The starting design was an 88-residue helical minibinder against the CRISPR-associated endoribonuclease Cas2 of Vibrio breoganii.

Target sequence: MIGILCYDICDAKRLQKMHRLACGYGVPMQYSVFLIQLSQAQLTQLAKDIENTIDNKEDNVKIYPIKHIPKEYLSDIGVTVTTDGLILT

Starting design: MSELAKKVRELLARNLEESADEIANLMRENPSFKDRMAILAAAANHFSEVGEFFQELFDAHGESSEEKIDEVIENFASKLRELIKKRQ

Predicted starting complex, target first:
Amino acid sequence: MIGILCYDICDAKRLQKMHRLACGYGVPMQYSVFLIQLSQAQLTQLAKDIENTIDNKEDNVKIYPIKHIPKEYLSDIGVTVTTDGLILT
Amino acid sequence: MSELAKKVRELLARNLEESADEIANLMRENPSFKDRMAILAAAANHFSEVGEFFQELFDAHGESSEEKIDEVIENFASKLRELIKKRQ
């Protein structure tokens, strides 16, 4: 599953924790916007990790599925799509 | 939070249809893919329905097609205006 992970976190400490978490799952396109390519098991784990990081009352985290990433874009940011996920090249 | 994302958040908090046009102009004035992604992501956090435009923006920028990019921006603005109007 390829997707865009977006978040809007109100507290500075939670924001830092969420950013570190996101870096473990995908590559940054912008601060608080990440490209992810995850198996269903990894996506389930990500959801649990997000739940443990955010405040549901004031924070917002969303994942938007996408079908593909244009090859020119991947080349521009130094990312390669593999069967095991995204890697920096 | 990027300065662009803060501006989008402020514009959408006004609950005014005119904000949709201002956000579209923000995308035009900030033509990098990264800046447009920040704008779209901020809007999607407010109205999840506009998340459908992530793929369209990827495709338009990947093709380097100014015509397709303009079409995506116009359709996004139209959708934002619709969503704002429904909340009024």
């Amino acid at each position: 599953m390829i997707g865009i992970l977006c978040y809007d976190i109100c507290d500075a400490k939670r924001l830092q924790k969420m950013h570190r978490l996101a870096c473990g799952y995908g590559v940054p396109m912008q601060y608080s916007v990440f490209l992810i390519q995850l198996s269903q098991a990894q996506l389930t784990q990500l959801a649990k990790d997000i739940e443990n990081t955010i405040d549901n009352k004031e924070d917002n985290v969303k994942i938007y599925p996408i079908k593909h990433i244009p090859k020119e874009y991947l080349s521009d940011i130094g990312v390669t799509v593999t069967t095991d996920g995204l890697i920096l090249t | 939070m990027s300065e662009l994302a803060k501006k989008v958040r402020e514009l959408l908090a006004r609950n005014l249809e005119e904000s949709a046009d201002e956000i579209a102009n923000l995308m035009r004035e900030n033509p990098s893919f990264k800046d447009r992604m920040a704008i779209l992501a901020a809007a999607a956090n407010h109205f999840s329905e506009v998340g459908e435009f992530f793929q369209e923006l990827f495709d338009a920028h990947g093709e380097s097609s100014e015509e397709k990019i303009d079409e995506v921006i116009e359709n996004f603005a139209s959708k934002l205006r619709e969503l704002i109007k429904k909340r009024q």

Nothing here was measured: the structures were predicted, and every effect on binding was judged from a model's assessment of the interface.

Binder helices 3 and 4 lay across the target's strands. Their M37, A41, F54 and F58 covered a largely nonpolar patch around target I4, C6, M29 and Y64. At the edges, binder Q55 hydrogen-bonded to a target loop and binder R9 paired with target D8. Each mutant was compared with the baseline, the best design up to that point.

## M37Y+Q55S

Binder M37 rested on target I4 and M29, and Q55 bonded to the backbone of target K67 and H68. Mutating both made the design far less likely to bind, by the model, which found no reliable placement for it. Crowding by tyrosine or serine's short reach could have been responsible.

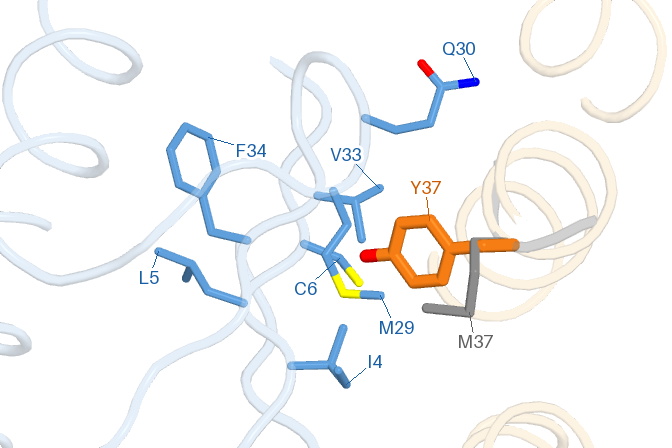
M37Y overlaid on the earlier pose, with the old side chain gray, the new one orange and target residues, including I4, M29 and Q30, blue. Each close-up shows one of several predicted models, with close polar atoms joined by dashes; only those that persist from model to model count as bonds in the text.

## K34G

Binder K34 made a backbone hydrogen bond to target Q30. Glycine was predicted to be harmless but offered no gain, and was not kept. It only grazed target M29 and Q30, while binder D35 picked up a bond to Q30, perhaps compensating.

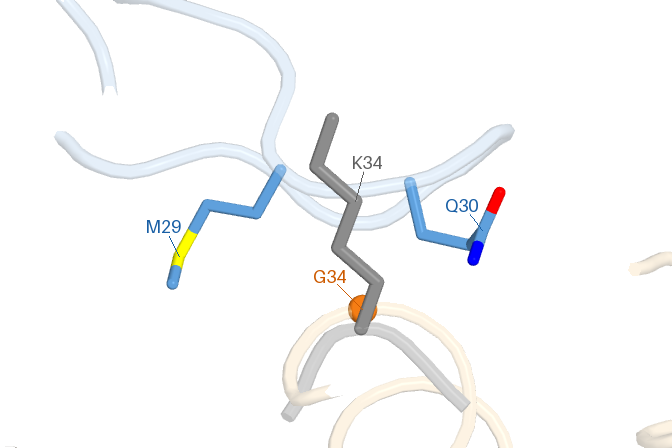
K34G beside target M29 and Q30.

## A41V

Binder A41 sat against target C6. With valine, predicted affinity increased, and this mutant became the baseline. V41 reached target V33 as well as C6. Its two extra methyl groups probably filled spare nonpolar space, outweighing contacts lost at binder A38, N45 and S48.

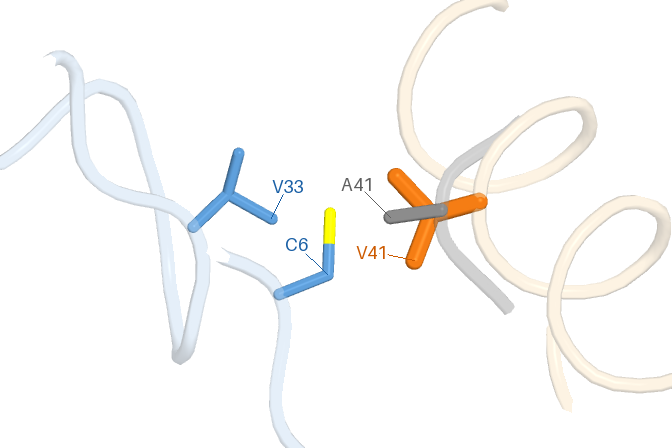
A41V with target C6 and V33.

## M1L+Q55T

Binder M1 brushed target D8 and Y31, while Q55 lay against target I66 and H68 and bonded to that loop's backbone. The pair was predicted to be very harmful, leaving no dependable pose. Threonine may have been too short to reach the loop, though its effect was not isolated.

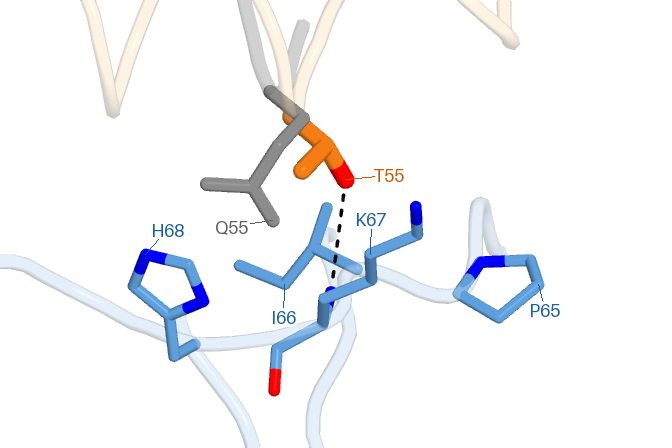
Q55T next to target P65, I66, K67 and H68.

## R9Q

R9, on binder helix 1, formed a salt bridge with target D8. Glutamine left predicted affinity about level, and the baseline stood. Q9 hardly reached D8, suggesting that the bridge added little, as is common where water competes for charged groups.

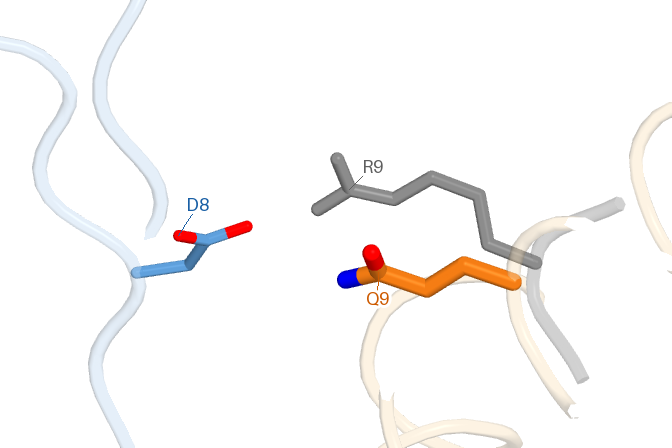
R9Q with target D8.

## A38I+G51E

Binder A38 and G51 had only glancing contact with target Q30 and Y64, respectively. Predicted affinity decreased sharply when both were enlarged, and no trustworthy complex emerged. Either small residue may have been providing the clearance its helix needed to lie against the target.

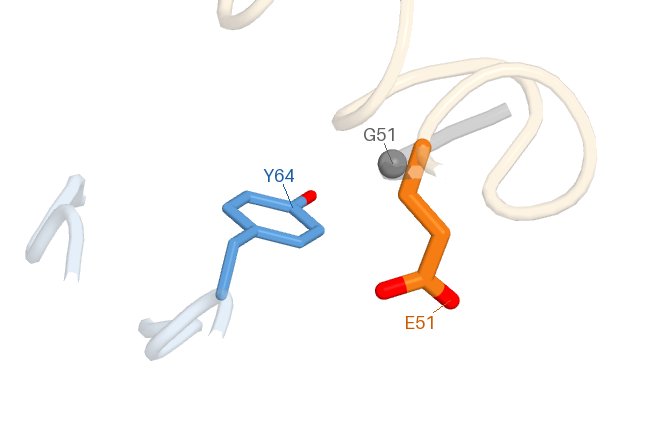
G51E near target Y64.

## F58V

Binder F58, on helix 4, touched target I4, M29, I66, P70 and Y73. By the model, the valine mutant was much less likely to bind, and its position became uncertain. Valine is also nonpolar, but presumably could not span a site where the ring had linked strand, loop and helix residues.

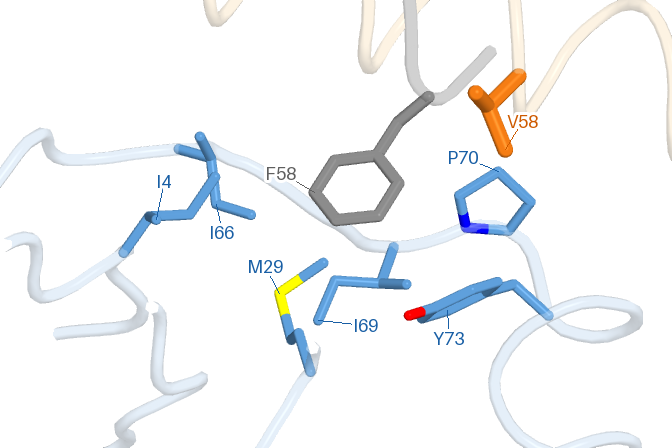
F58V overlaid on the earlier pose among target I4, M29, I66, I69, P70 and Y73.

## A44V

Binder A44 leaned on target Y64 and made a backbone hydrogen bond to it. Valine was predicted to be harmful. It touched target K62 and Y64 but lost that bond, and new backbone bonds at binder N45 and S48 did not compensate. The branched side chain may have disturbed a close fit.

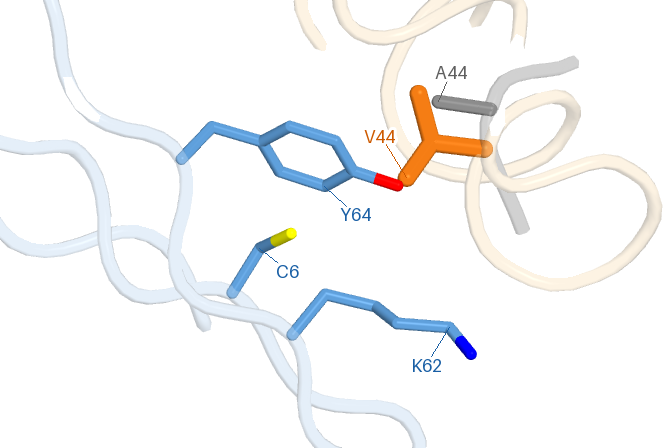
A44V with target C6, K62 and Y64.

## A44I

The same alanine against target Y64 was changed to isoleucine. Predicted affinity decreased here too. Binder I44 kept contact with Y64 but lacked the backbone bond, which fitted the idea that added bulk held the helix away from the tyrosine.

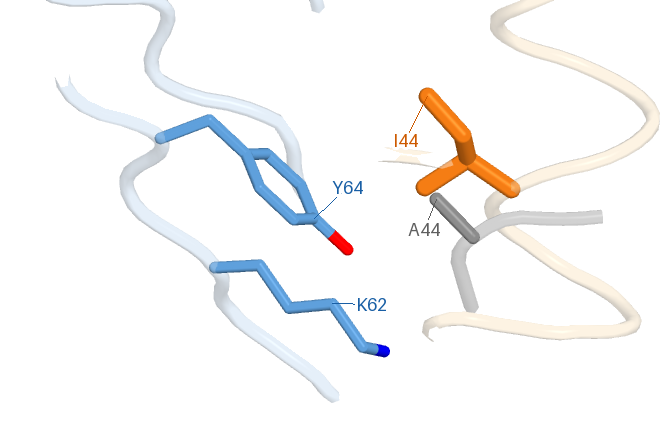
A44I beside target K62 and Y64.

## N45L

Binder N45, on helix 3, hydrogen-bonded to target N60. Leucine made the design far more likely to bind, by the model, and joined V41 in the baseline. L45 nestled against target C6, Y7, N60 and K62, with a backbone bond to N60. It probably extended the nonpolar patch, since even a lysine offers a hydrocarbon stem to pack against.

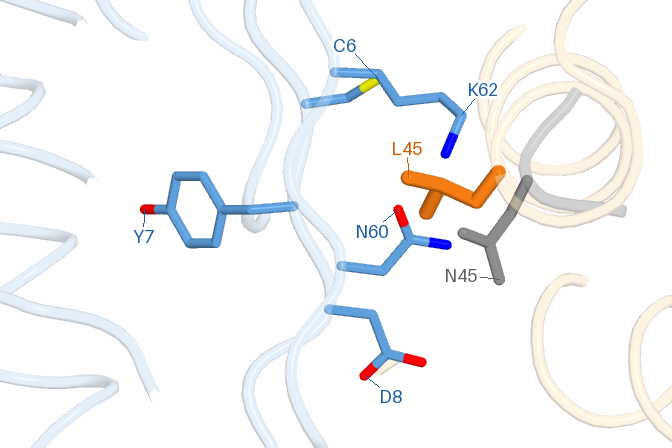
N45L among target C6, Y7, D8, N60 and K62.

## M37F

In the baseline, binder M37 contacted target M29 and Q30. Phenylalanine was predicted to be harmless, without improving the design, so methionine stayed. The ring added target I4 and V33, but binder F54 lost target I4 and binder L45 lost its packing on target N60. The gains and losses may have cancelled.

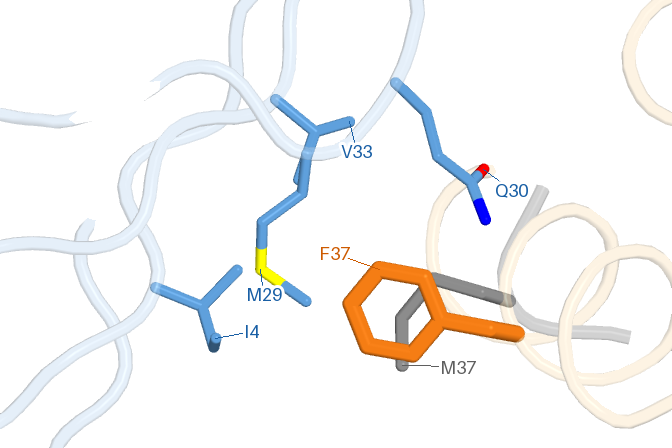
M37F with target I4, M29, Q30 and V33.

## S2D+S48D

Binder S2 had no consistent target contact, and S48 skimmed target K62 and Y64. Predicted affinity barely moved, and neither mutation was retained. Binder D2 remained unengaged, while D48 formed a salt bridge with target K62 and binder L45 lost contact with target Y7.

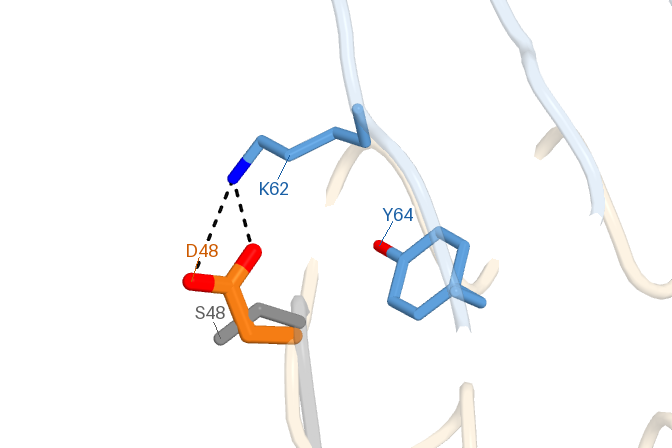
S48D from the double mutant, with target K62 and Y64.

## S48D

Binder S48, at the fringe of target K62 and Y64, was then mutated alone. The design was about as likely to bind as the baseline, by the model, and was set aside. The same bridge appeared and the same Y7 contact vanished, tying both to S48D. That loss, or the cost of stripping water from the charges, may have offset the pairing.

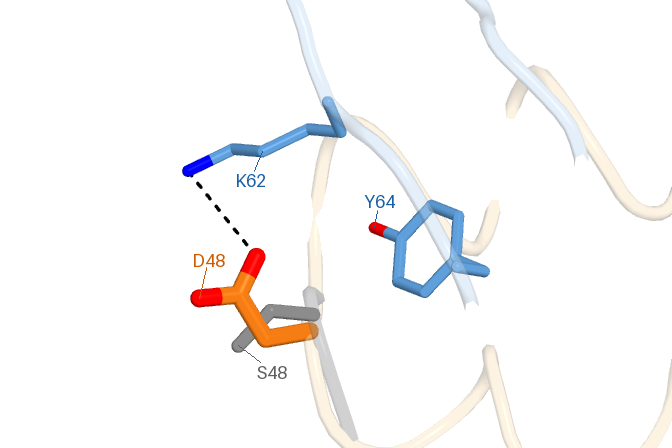
S48D alone, with target K62 and Y64.

## A44N

Asparagine replaced binder A44, which still touched and bonded to target Y64. Predicted affinity decreased steeply, and the model could not settle on a pose. A larger, polar group probably suited this close approach even less than valine or isoleucine had.

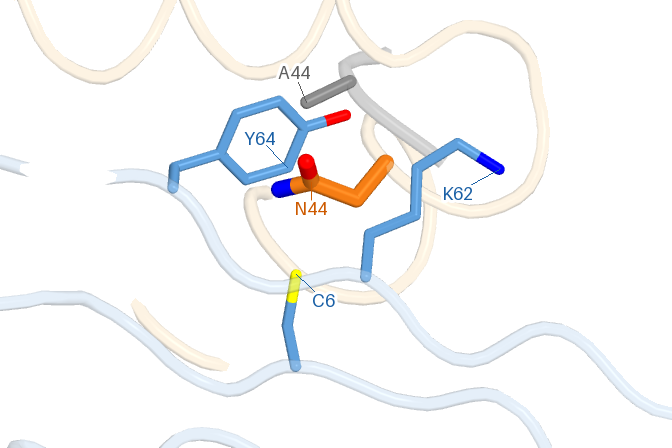
A44N overlaid on the earlier pose near target C6, K62 and Y64.

## M1F

M1, at the binder's N-terminus, lightly touched target D8 and Y31. The phenylalanine mutant was less likely to bind, by the model. F1 made the same faint contacts, so they did not explain the decline.

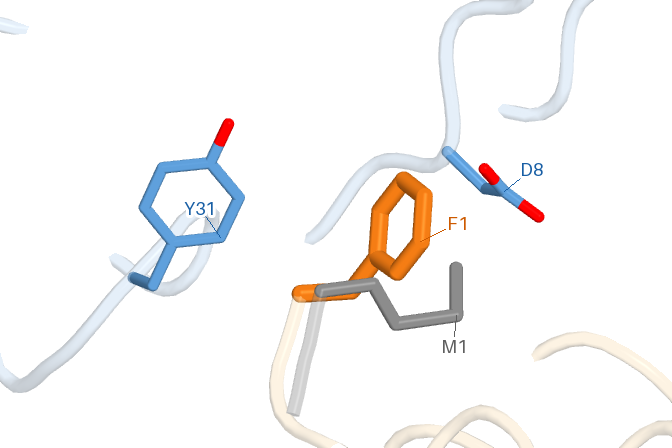
M1F near target D8 and Y31.

## L45F+G51T

Binder L45 lay against target C6, Y7, N60 and K62, and binder G51 scarcely met target Y64. Together the mutations were predicted to be strongly harmful. F45 kept leucine's neighbours and T51 pressed on Y64, but hydrogen bonds from binder positions 44, 45 and 55 to target Y64, N60 and H68 were lost. Bulk at either site may have shifted the helices.

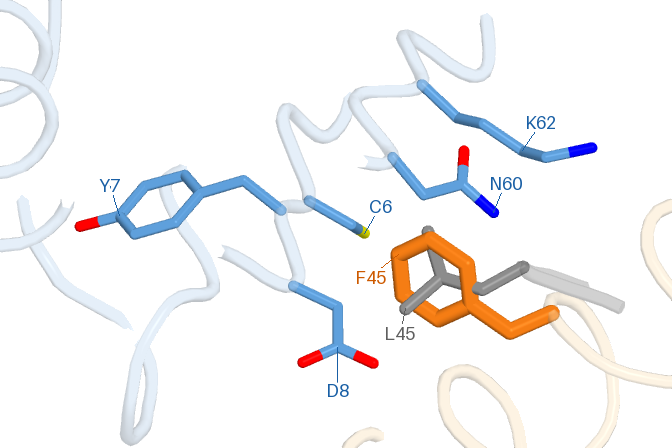
L45F among target C6, Y7, D8, N60 and K62.

## A44E+L45G

Binder A44 and L45 together covered target Y64, C6, Y7, N60 and K62. Replacing them brought a large decrease in predicted affinity, with no credible bound arrangement. Glutamate put a charge in an apparently tight spot, and glycine removed leucine's packing and tends to weaken helices. Either might have sufficed.

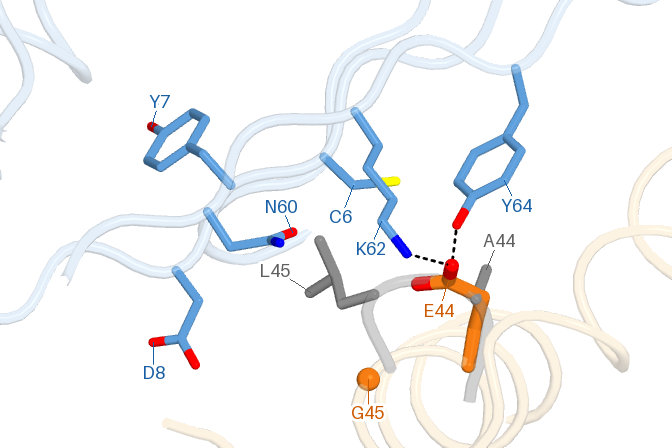
A44E+L45G with target C6, Y7, N60, K62 and Y64.

## F47P+F54L

F47, in a binder loop, just reached target Y64, while binder F54 sat on target I4 and Y64. The model rated this mutant far less likely to bind and could not place it reliably. Proline may have distorted the link between the helices, or leucine may have underfilled the ring's space.

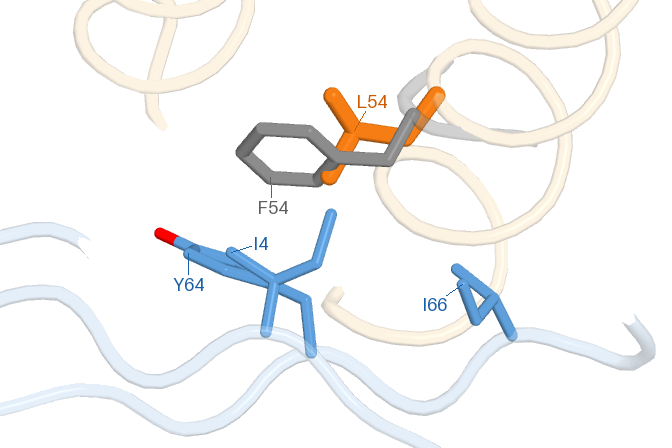
F54L with target I4, Y64 and I66.

## M1S+K34Q

Binder M1 made marginal contact with target D8 and Y31, and binder K34 met target Q30 through packing and a backbone bond. The pair was predicted to be helpful and was carried forward. S1 had no steady target partner and Q34 kept lysine's interactions, so the contacts did not explain the gain, and neither mutation could be credited alone.

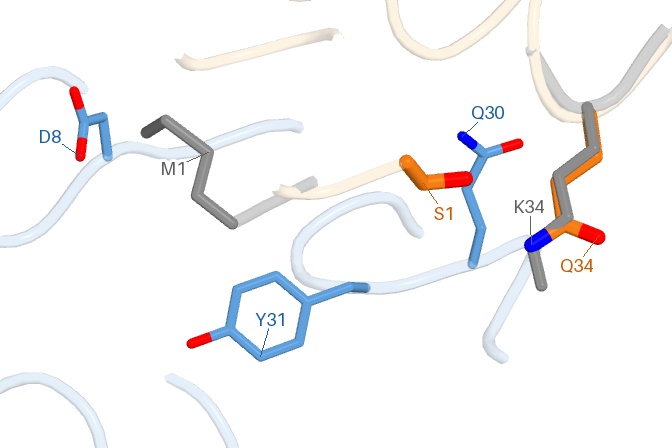
M1S+K34Q with target D8, Q30 and Y31.

## The resulting design

The best design carried M1S+K34Q+A41V+N45L. By the model, it was far more likely to bind than the starting design, and its interface was predicted with confidence.

Final sequence: SSELAKKVRELLARNLEESADEIANLMRENPSFQDRMAILVAAALHFSEVGEFFQELFDAHGESSEEKIDEVIENFASKLRELIKKRQ

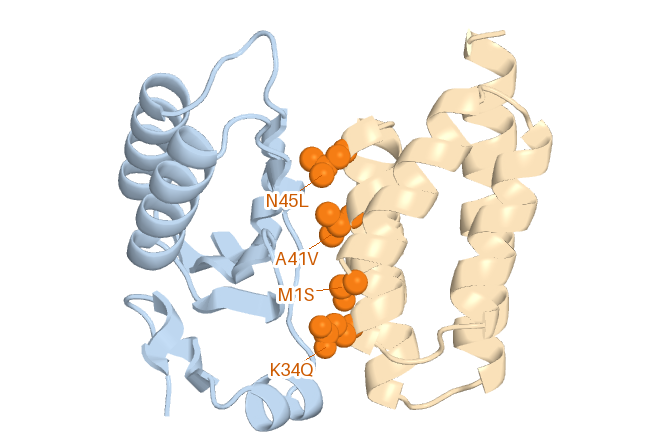
The whole final complex, with the target pale blue, the binder pale orange and side chains that differ from the start as orange spheres.

The predictions favored nonpolar side chains sized to the target's strand surface: valine at binder position 41 against target C6 and V33, and above all leucine at 45 against target C6, Y7, N60 and K62. They also favored keeping the large ring of binder F58 over target I4, M29 and Y73, and alanine at 44 beside target Y64. Position 37 accepted methionine or phenylalanine. Binder F54, Q55 at the target loop, and small residues at 38 and 51 looked worth preserving, though that evidence came only from double mutants.

Salt bridges to target D8 and K62 made little predicted difference. The clearest changes to avoid were shrinking binder F58 and placing a larger side chain, especially a polar one, at 44.